Target, a DUF6469 domain-containing protein from Pentapetalae: MEEEEAEPTIGNESLIDLVFSWSIKDVLNKDLYKDKVEQIPTTFPSTSSYMKSFIFPLIEETHADLCSSMASVSVARTCEILSVESSKDYQPPKDLFYNFEVDKNNGGTYEPETGDLIALTDVRPKCIDDLRRPPNFYLIALIQRVKAEKDCLKLRILASMPIVLEHDMQKNALFAVFLVNMTTYSRIWKALNSDPDSRNVNIIEKLLRPDSSNADLWLYLYRLSLFFSSGQAFTSWDDD

Starting design, a 66-residue minibinder: MKKLNITPEQKKIIKRVVKEWFGSDKYTIEEVEKNHFKVTVKKKDGKIVTFIIHFGKNIIAAEILN

The predicted pose of the binder on its target:
Amino acid sequence: MEEEEAEPTIGNESLIDLVFSWSIKDVLNKDLYKDKVEQIPTTFPSTSSYMKSFIFPLIEETHADLCSSMASVSVARTCEILSVESSKDYQPPKDLFYNFEVDKNNGGTYEPETGDLIALTDVRPKCIDDLRRPPNFYLIALIQRVKAEKDCLKLRILASMPIVLEHDMQKNALFAVFLVNMTTYSRIWKALNSDPDSRNVNIIEKLLRPDSSNADLWLYLYRLSLFFSSGQAFTSWDDD
Amino acid sequence: MKKLNITPEQKKIIKRVVKEWFGSDKYTIEEVEKNHFKVTVKKKDGKIVTFIIHFGKNIIAAEILN
Repeated sequence: MEEEEAEPTIGNESLIDLVFSWSIKDVLNKDLYKDKVEQIPTTFPSTSSYMKSFIFPLIEETHADLCSSMASVSVARTCEILSVESSKDYQPPKDLFYNFEVDKNNGGTYEPETGDLIALTDVRPKCIDDLRRPPNFYLIALIQRVKAEKDCLKLRILASMPIVLEHDMQKNALFAVFLVNMTTYSRIWKALNSDPDSRNVNIIEKLLRPDSSNADLWLYLYRLSLFFSSGQAFTSWDDD
Repeated sequence: MKKLNITPEQKKIIKRVVKEWFGSDKYTIEEVEKNHFKVTVKKKDGKIVTFIIHFGKNIIAAEILN
């Protein structure tokens, strides 16, 4: 069967937009990006070209983490959603921001944090089909902000698709299911898509001396450079 | 079978959604499968929006097609 899915546009889309574009079938397909991750070349025309060569490895890491979380959904951390309302500053369906209240004390260990990717479900999941809605629909969201209150947490979330709000929705059980924290992946994504601020910079020196504002990028590149094992220096950088 | 199996409550919700999201009273409903409806909306500016609304047990969500 031939899969038709949108390929990400490298450089101009956010990582969360790409993650939201994945169907549950895409998430479970361990080979989704197998032909897109190439061996890192020993030379590059520019620092920008070098940084961009790590974009597909980052996407594959993000996908693998999400795939692993979906495979373990029966033991996933969950919390109960007490209420859902749209954010007053934004209008569905164009802007998919919602305010959730979640229960701090509902028998689980999950306390939602900024950057968490969650699934929204009608039941505490026992298997992956509990996340799936026919045909391939599943609803996920990114937690953008958390505000602690006396008995609950107030969450601002970005949903993967519009939610229809009913005044009686609060009477039904609804759950947030933790999948993966996106904070580090998103920071690396942003850094990889930024232009370097210097030409002729020794890239090895950058890997060994992280910029304080780019610590996640440095750690990521350092880890990957260890997998190249040779420590080979880049042989050329063209001025673009 | 072309008969629309839709409850009065589902019709009320779709009417409200079309009005609130698109500011329109002009739409048609087509059943895709049980509890899943394709809604075609003619907006006041003449543009067409199509979405599929999914009536779950506890949560209702919409998939915008264009």

The site on the target is mostly loop: D122, P134, P135, F137, the stretch from M161 to E166, N172 and A173. Strand residues L120, L139 and L174 and the helical M169 complete it. The binder lays its fourth strand along the site, with backbone hydrogen bonds from its I60 and A62 to target V164 and P162, while its first helix packs alongside. All structures and changes in binding here come from prediction, not from experiment. Each round makes one substitution in the binder and compares it with the baseline, the best design so far.

Round 1 tries W21F in the binder's first helix, where the tryptophan rests against target P92, P93, P162 and V164. The variant is a far poorer predicted binder, with no reliable bound structure. Prolines pack well against broad aromatic faces, and the smaller phenylalanine ring may be unable to span this patch.

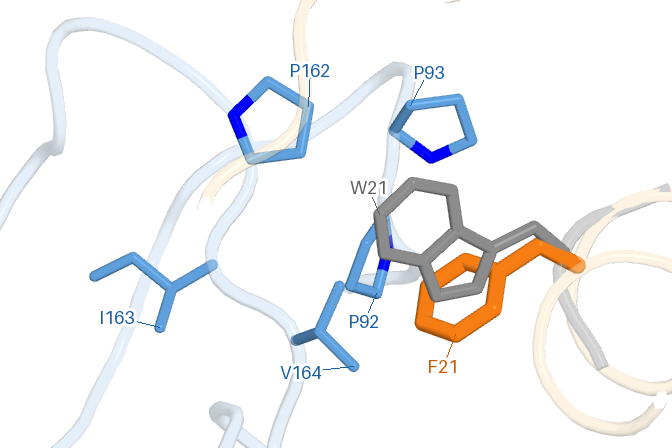
W21F overlaid on the baseline pose near target P92, P93, P162 and V164, with the old side chain gray, the new one orange and target residues blue. Each close-up shows one of several predicted models, with close polar atoms joined by dashes; the text follows the consensus of the predictions, so the two can differ.

Round 2 tests W21Y, replacing the same contacts with target prolines and V164. The predicted effect is strongly negative, and the binder's placement is again uncertain. A hydroxyl does not make up for the lost ring, which suggests that the size and shape of the indole matter more than aromatic character alone.

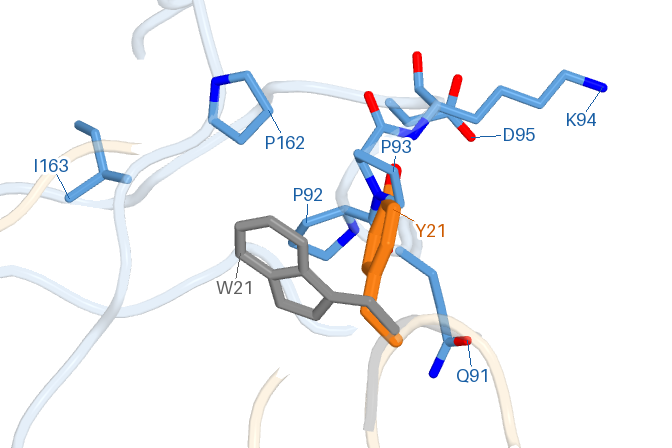
W21Y overlaid on the baseline pose, with target P92, P93, P162 and I163.

Round 3 introduces A61M in the fourth strand, where the alanine touches target F137. This is predicted to destabilize the complex. No dependable pose emerges, but a plausible reading is that a strand lying so close to the target has little room for methionine.

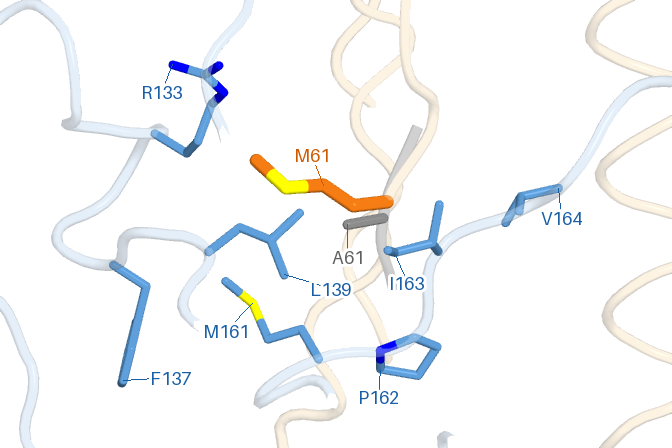
A61M with target F137, L139, M161 and P162.

Round 4 moves one position back with I60M. The isoleucine packs against target V164 and pairs with its backbone. The substitution is predicted to be very harmful, and the complex cannot be modelled with confidence. Beta-branched isoleucine favors an extended strand, so flexible methionine may support the pairing less well.

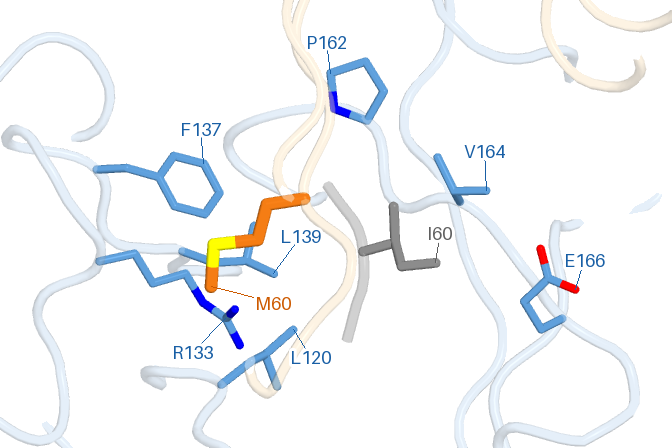
I60M overlaid on the baseline pose, with target F137, P162, V164 and E166.

Round 5 makes I13F in the first helix, at a residue that leans on target E166. The result is a much poorer predicted binder with no clear docking arrangement. A rigid ring may be too bulky where the helix meets this target loop.

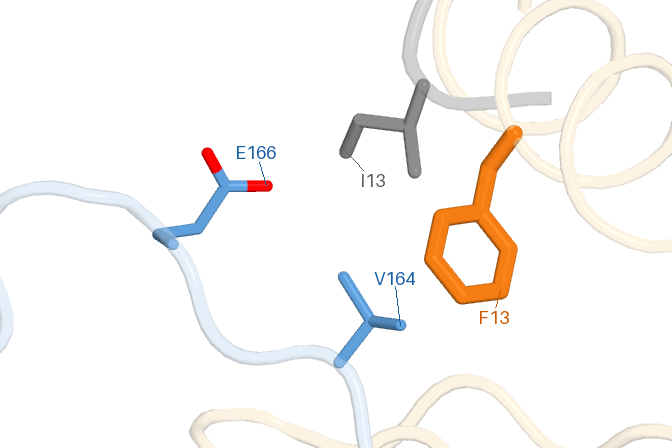
I13F beside target V164 and E166.

Round 6 examines N58D. This loop asparagine packs against target D122 and N172 and forms hydrogen bonds to the backbones of D122 and A173. The change is predicted to destabilize the complex severely, leaving no trustworthy pose. Aspartate keeps the shape but lacks the amide hydrogen bond donor, and it would bring a negative charge close to target D122. Either could account for the loss.

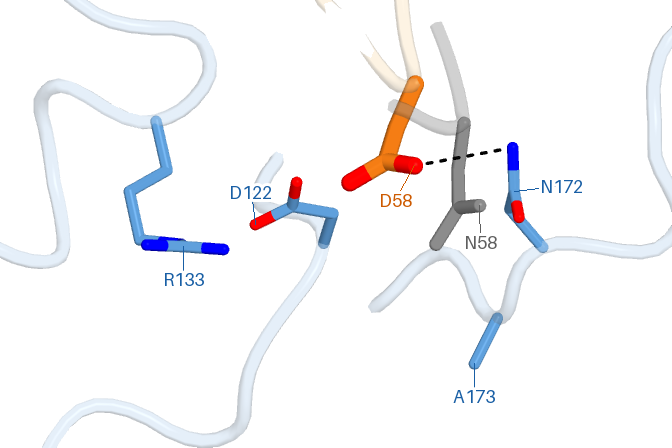
N58D with target D122, R133, N172 and A173.

Round 7 brings R16Y to the first helix. The arginine forms a salt bridge with target E166 and a hydrogen bond to the backbone of target L165. The predicted effect is large and negative, and the binding mode is unresolved. Tyrosine cannot form a salt bridge, so losing the charge pair is the likeliest cause.

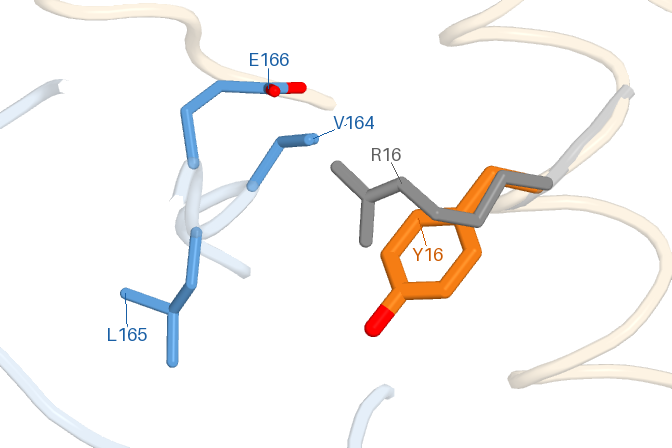
R16Y overlaid on the baseline pose, with target V164, L165 and E166.

Round 8 returns to the isoleucine that packs on target E166, with I13M. This is predicted to be highly harmful, and no convincing pose is found. Since both a ring and a flexible chain fare badly, the position seems to need the compact shape of isoleucine, perhaps partly to seat the helix within the binder.

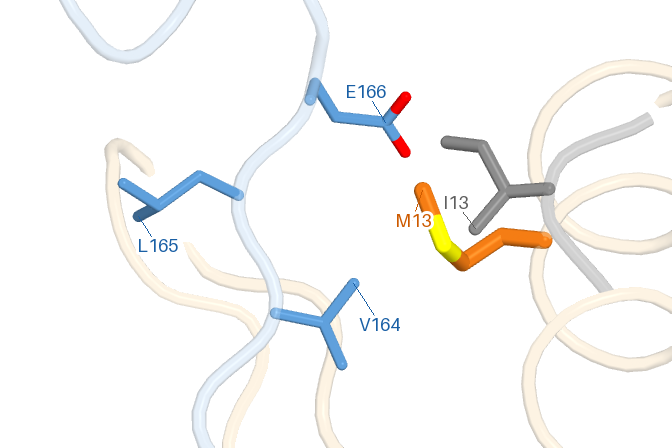
I13M near target V164, L165 and E166.

Round 9 tries H36Q in the second strand, where the histidine makes a hydrogen bond to the backbone of target P134. The variant is a far better predicted binder and becomes the baseline. The glutamine makes only light contact with target P135, while binder I59 gains packing against target F137. Removing the ring may let the binder settle more closely on F137, although the glutamine's own contacts do little to explain so large a gain.

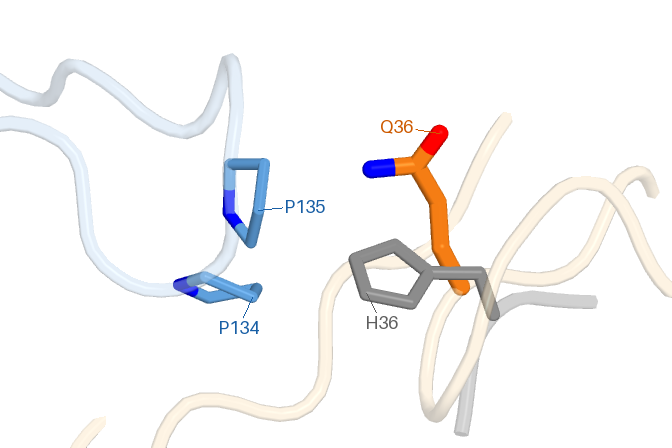
H36Q next to target P134 and P135.

Round 10 adds N35Y at the neighboring loop position, whose asparagine has no consistent contact with the target. The substitution is predicted to be helpful and is carried forward with H36Q. The tyrosine packs against target P134, and binder A61 now reaches target L139. An aromatic ring suits a proline surface, and the gain probably comes from extending the interface at its edge.

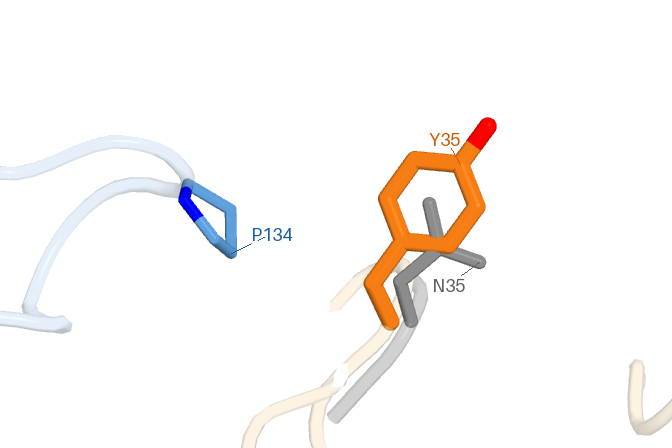
N35Y with target P134.

Round 11 tests N58H. In this baseline the asparagine touches target D122, N172, A173 and L174 and bonds to the A173 backbone. The predicted effect is strongly negative. Histidine stays against D122 and N172 but loses the hydrogen bond and the packing on A173 and L174. Binder I59 also parts from target M169, and binder A61 from target L139. The ring appears to fit poorly where the small amide sits, disturbing its neighbors too.

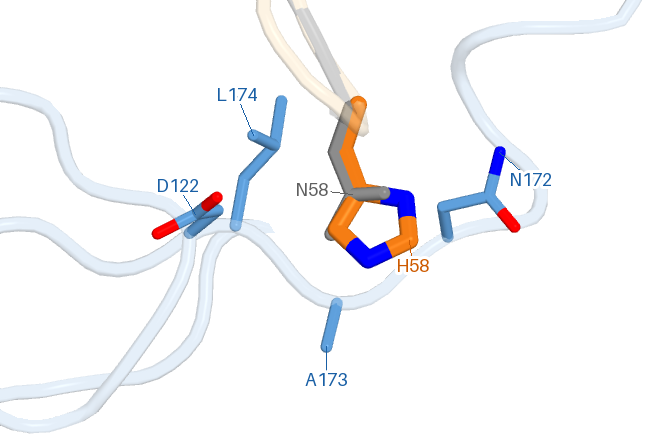
N58H among target D122, N172, A173 and L174.

Round 12 makes I60L, again at the residue that pairs with and packs against target V164. The variant is a much poorer predicted binder and cannot be placed reliably. Leucine has the same size as isoleucine and similar hydrophobicity, so this result, like that for methionine, points to the importance of branching next to the backbone.

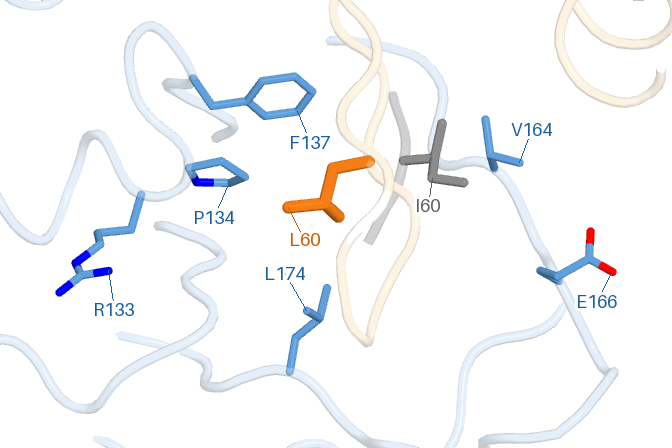
I60L with target F137, V164, E166 and L174.

Round 13 introduces H54K in the third strand, where the histidine lies against target F137. This is predicted to stabilize the complex, and it joins H36Q and N35Y in the baseline. Lysine keeps the F137 contact. Binder E33 and Y35 gain packing on target P134 and P135 respectively, and the backbone of binder K57 bonds to target D122. In exchange, binder W21 and F22 lose touch with target P92 and P93, and binder Q36 loses a hydrogen bond to the target P135 backbone. The long lysine chain may lie well along the F137 ring, with its positive charge possibly contributing.

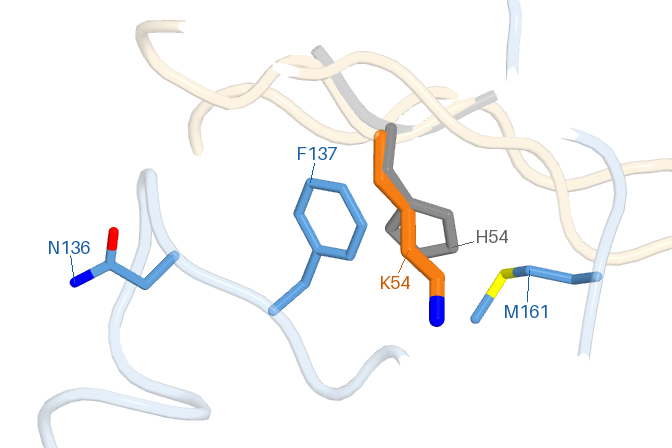
H54K beside target N136, F137 and M161.

Round 14 tries I60E. The isoleucine now packs against both target V164 and E166 and retains its backbone pairing with V164. The change is predicted to destabilize the complex greatly, and no credible pose results. Like methionine and leucine, glutamate lacks a beta branch, and it would also put a negative charge beside a valine and another glutamate.

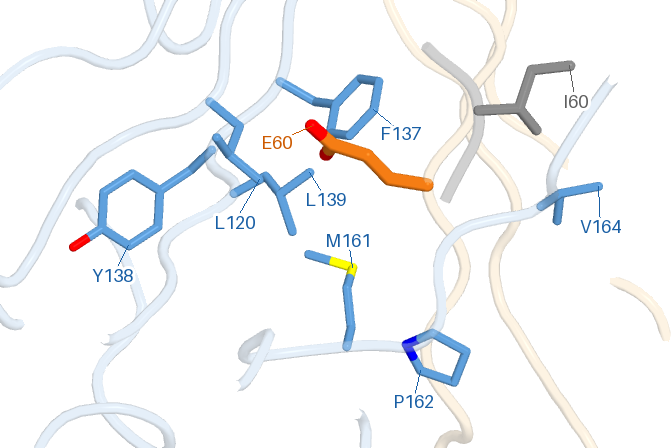
I60E overlaid on the baseline pose, with target F137, L139, P162 and V164.

Round 15 examines K34E, at a loop lysine that only grazes target P134. The predicted effect is negative. Glutamate brushes P134 just as lightly, while binder I59 gains contact with target D122 and loses it with target L139 and I163. The contacts at position 34 do not explain the result, though the charge reversal may act indirectly by shifting I59 away from hydrophobic partners.

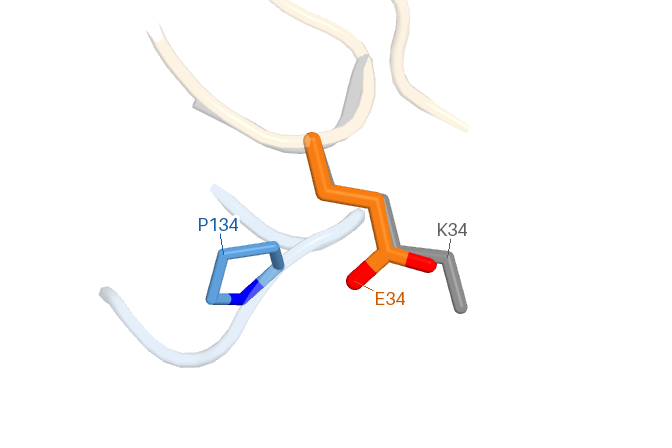
K34E near target P134.

Round 16 makes K54Q, replacing the lysine that packs against target F137. The variant is a far poorer predicted binder. Glutamine keeps F137 and adds both packing and a backbone hydrogen bond at target P135, and binder W21 and I64 regain target P92 and P93. However, binder E33 and Y35 come away from target P134, and the backbone of binder N58 loses its bond to target D122. A new hydrogen bond is therefore no guarantee of a predicted gain. Lysine outperforms both glutamine and histidine, which suggests that its length or charge helps position the binder.

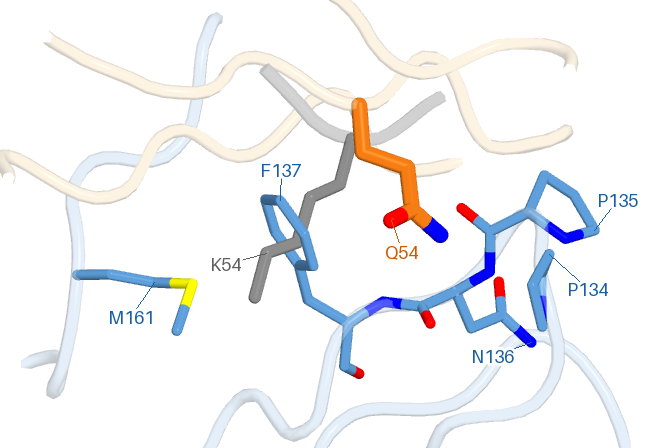
K54Q with target P134, P135, N136 and F137.

Round 17 repeats N58H, now with lysine at position 54. The asparagine packs against target D122, N172 and A173, bonding to D122 through its own backbone and also to the backbone of A173. The substitution is predicted to be very harmful, this time with no well-defined pose. Histidine on two baselines, together with aspartate earlier, suggests a need for a small, neutral amide.

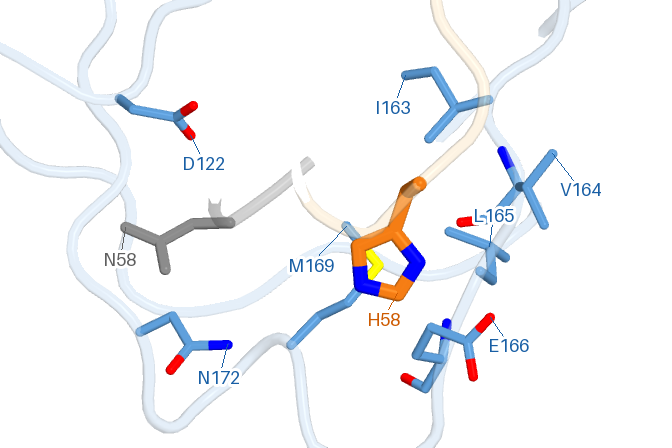
N58H overlaid on the baseline pose, with target D122, E166, M169 and N172.

The best design overall is that of round 13, which carries N35Y, H36Q and H54K. It is a far better predicted binder than the starting design, and its interface is modelled with confidence.

Final design: MKKLNITPEQKKIIKRVVKEWFGSDKYTIEEVEKYQFKVTVKKKDGKIVTFIIKFGKNIIAAEILN

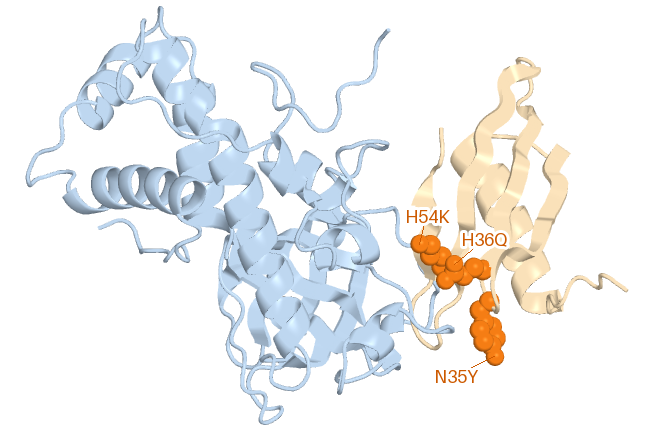
The whole final complex, with the target pale blue, the binder pale orange and the side chains that differ from the start as orange spheres.

For this target, the predictions favor a binder strand that pairs with the backbones of target P162 and V164. They prefer beta-branched isoleucine at binder position 60 over methionine, leucine or glutamate, and small alanine at 61, against target F137 and M161, over methionine. Just before that strand, binder N58 offers a neutral amide beside target D122, N172 and A173, where an acid or a histidine ring is best avoided. Binder I59, never varied, covers hydrophobic target F137, L139, I163 and L174.

On the helix, the predictions favor compact I13 and positively charged R16 against target E166, and the broad ring of W21 over target P162 and V164. Smaller aromatics at 21, tyrosine at 16 and phenylalanine or methionine at 13 all carry large predicted costs. The predicted gains lie around target P134, P135 and F137, with tyrosine at binder position 35, glutamine in place of histidine at 36, and lysine at 54. Glutamate at 34 and glutamine at 54 are disfavored, even though the first barely meets the target and the second adds a hydrogen bond to it.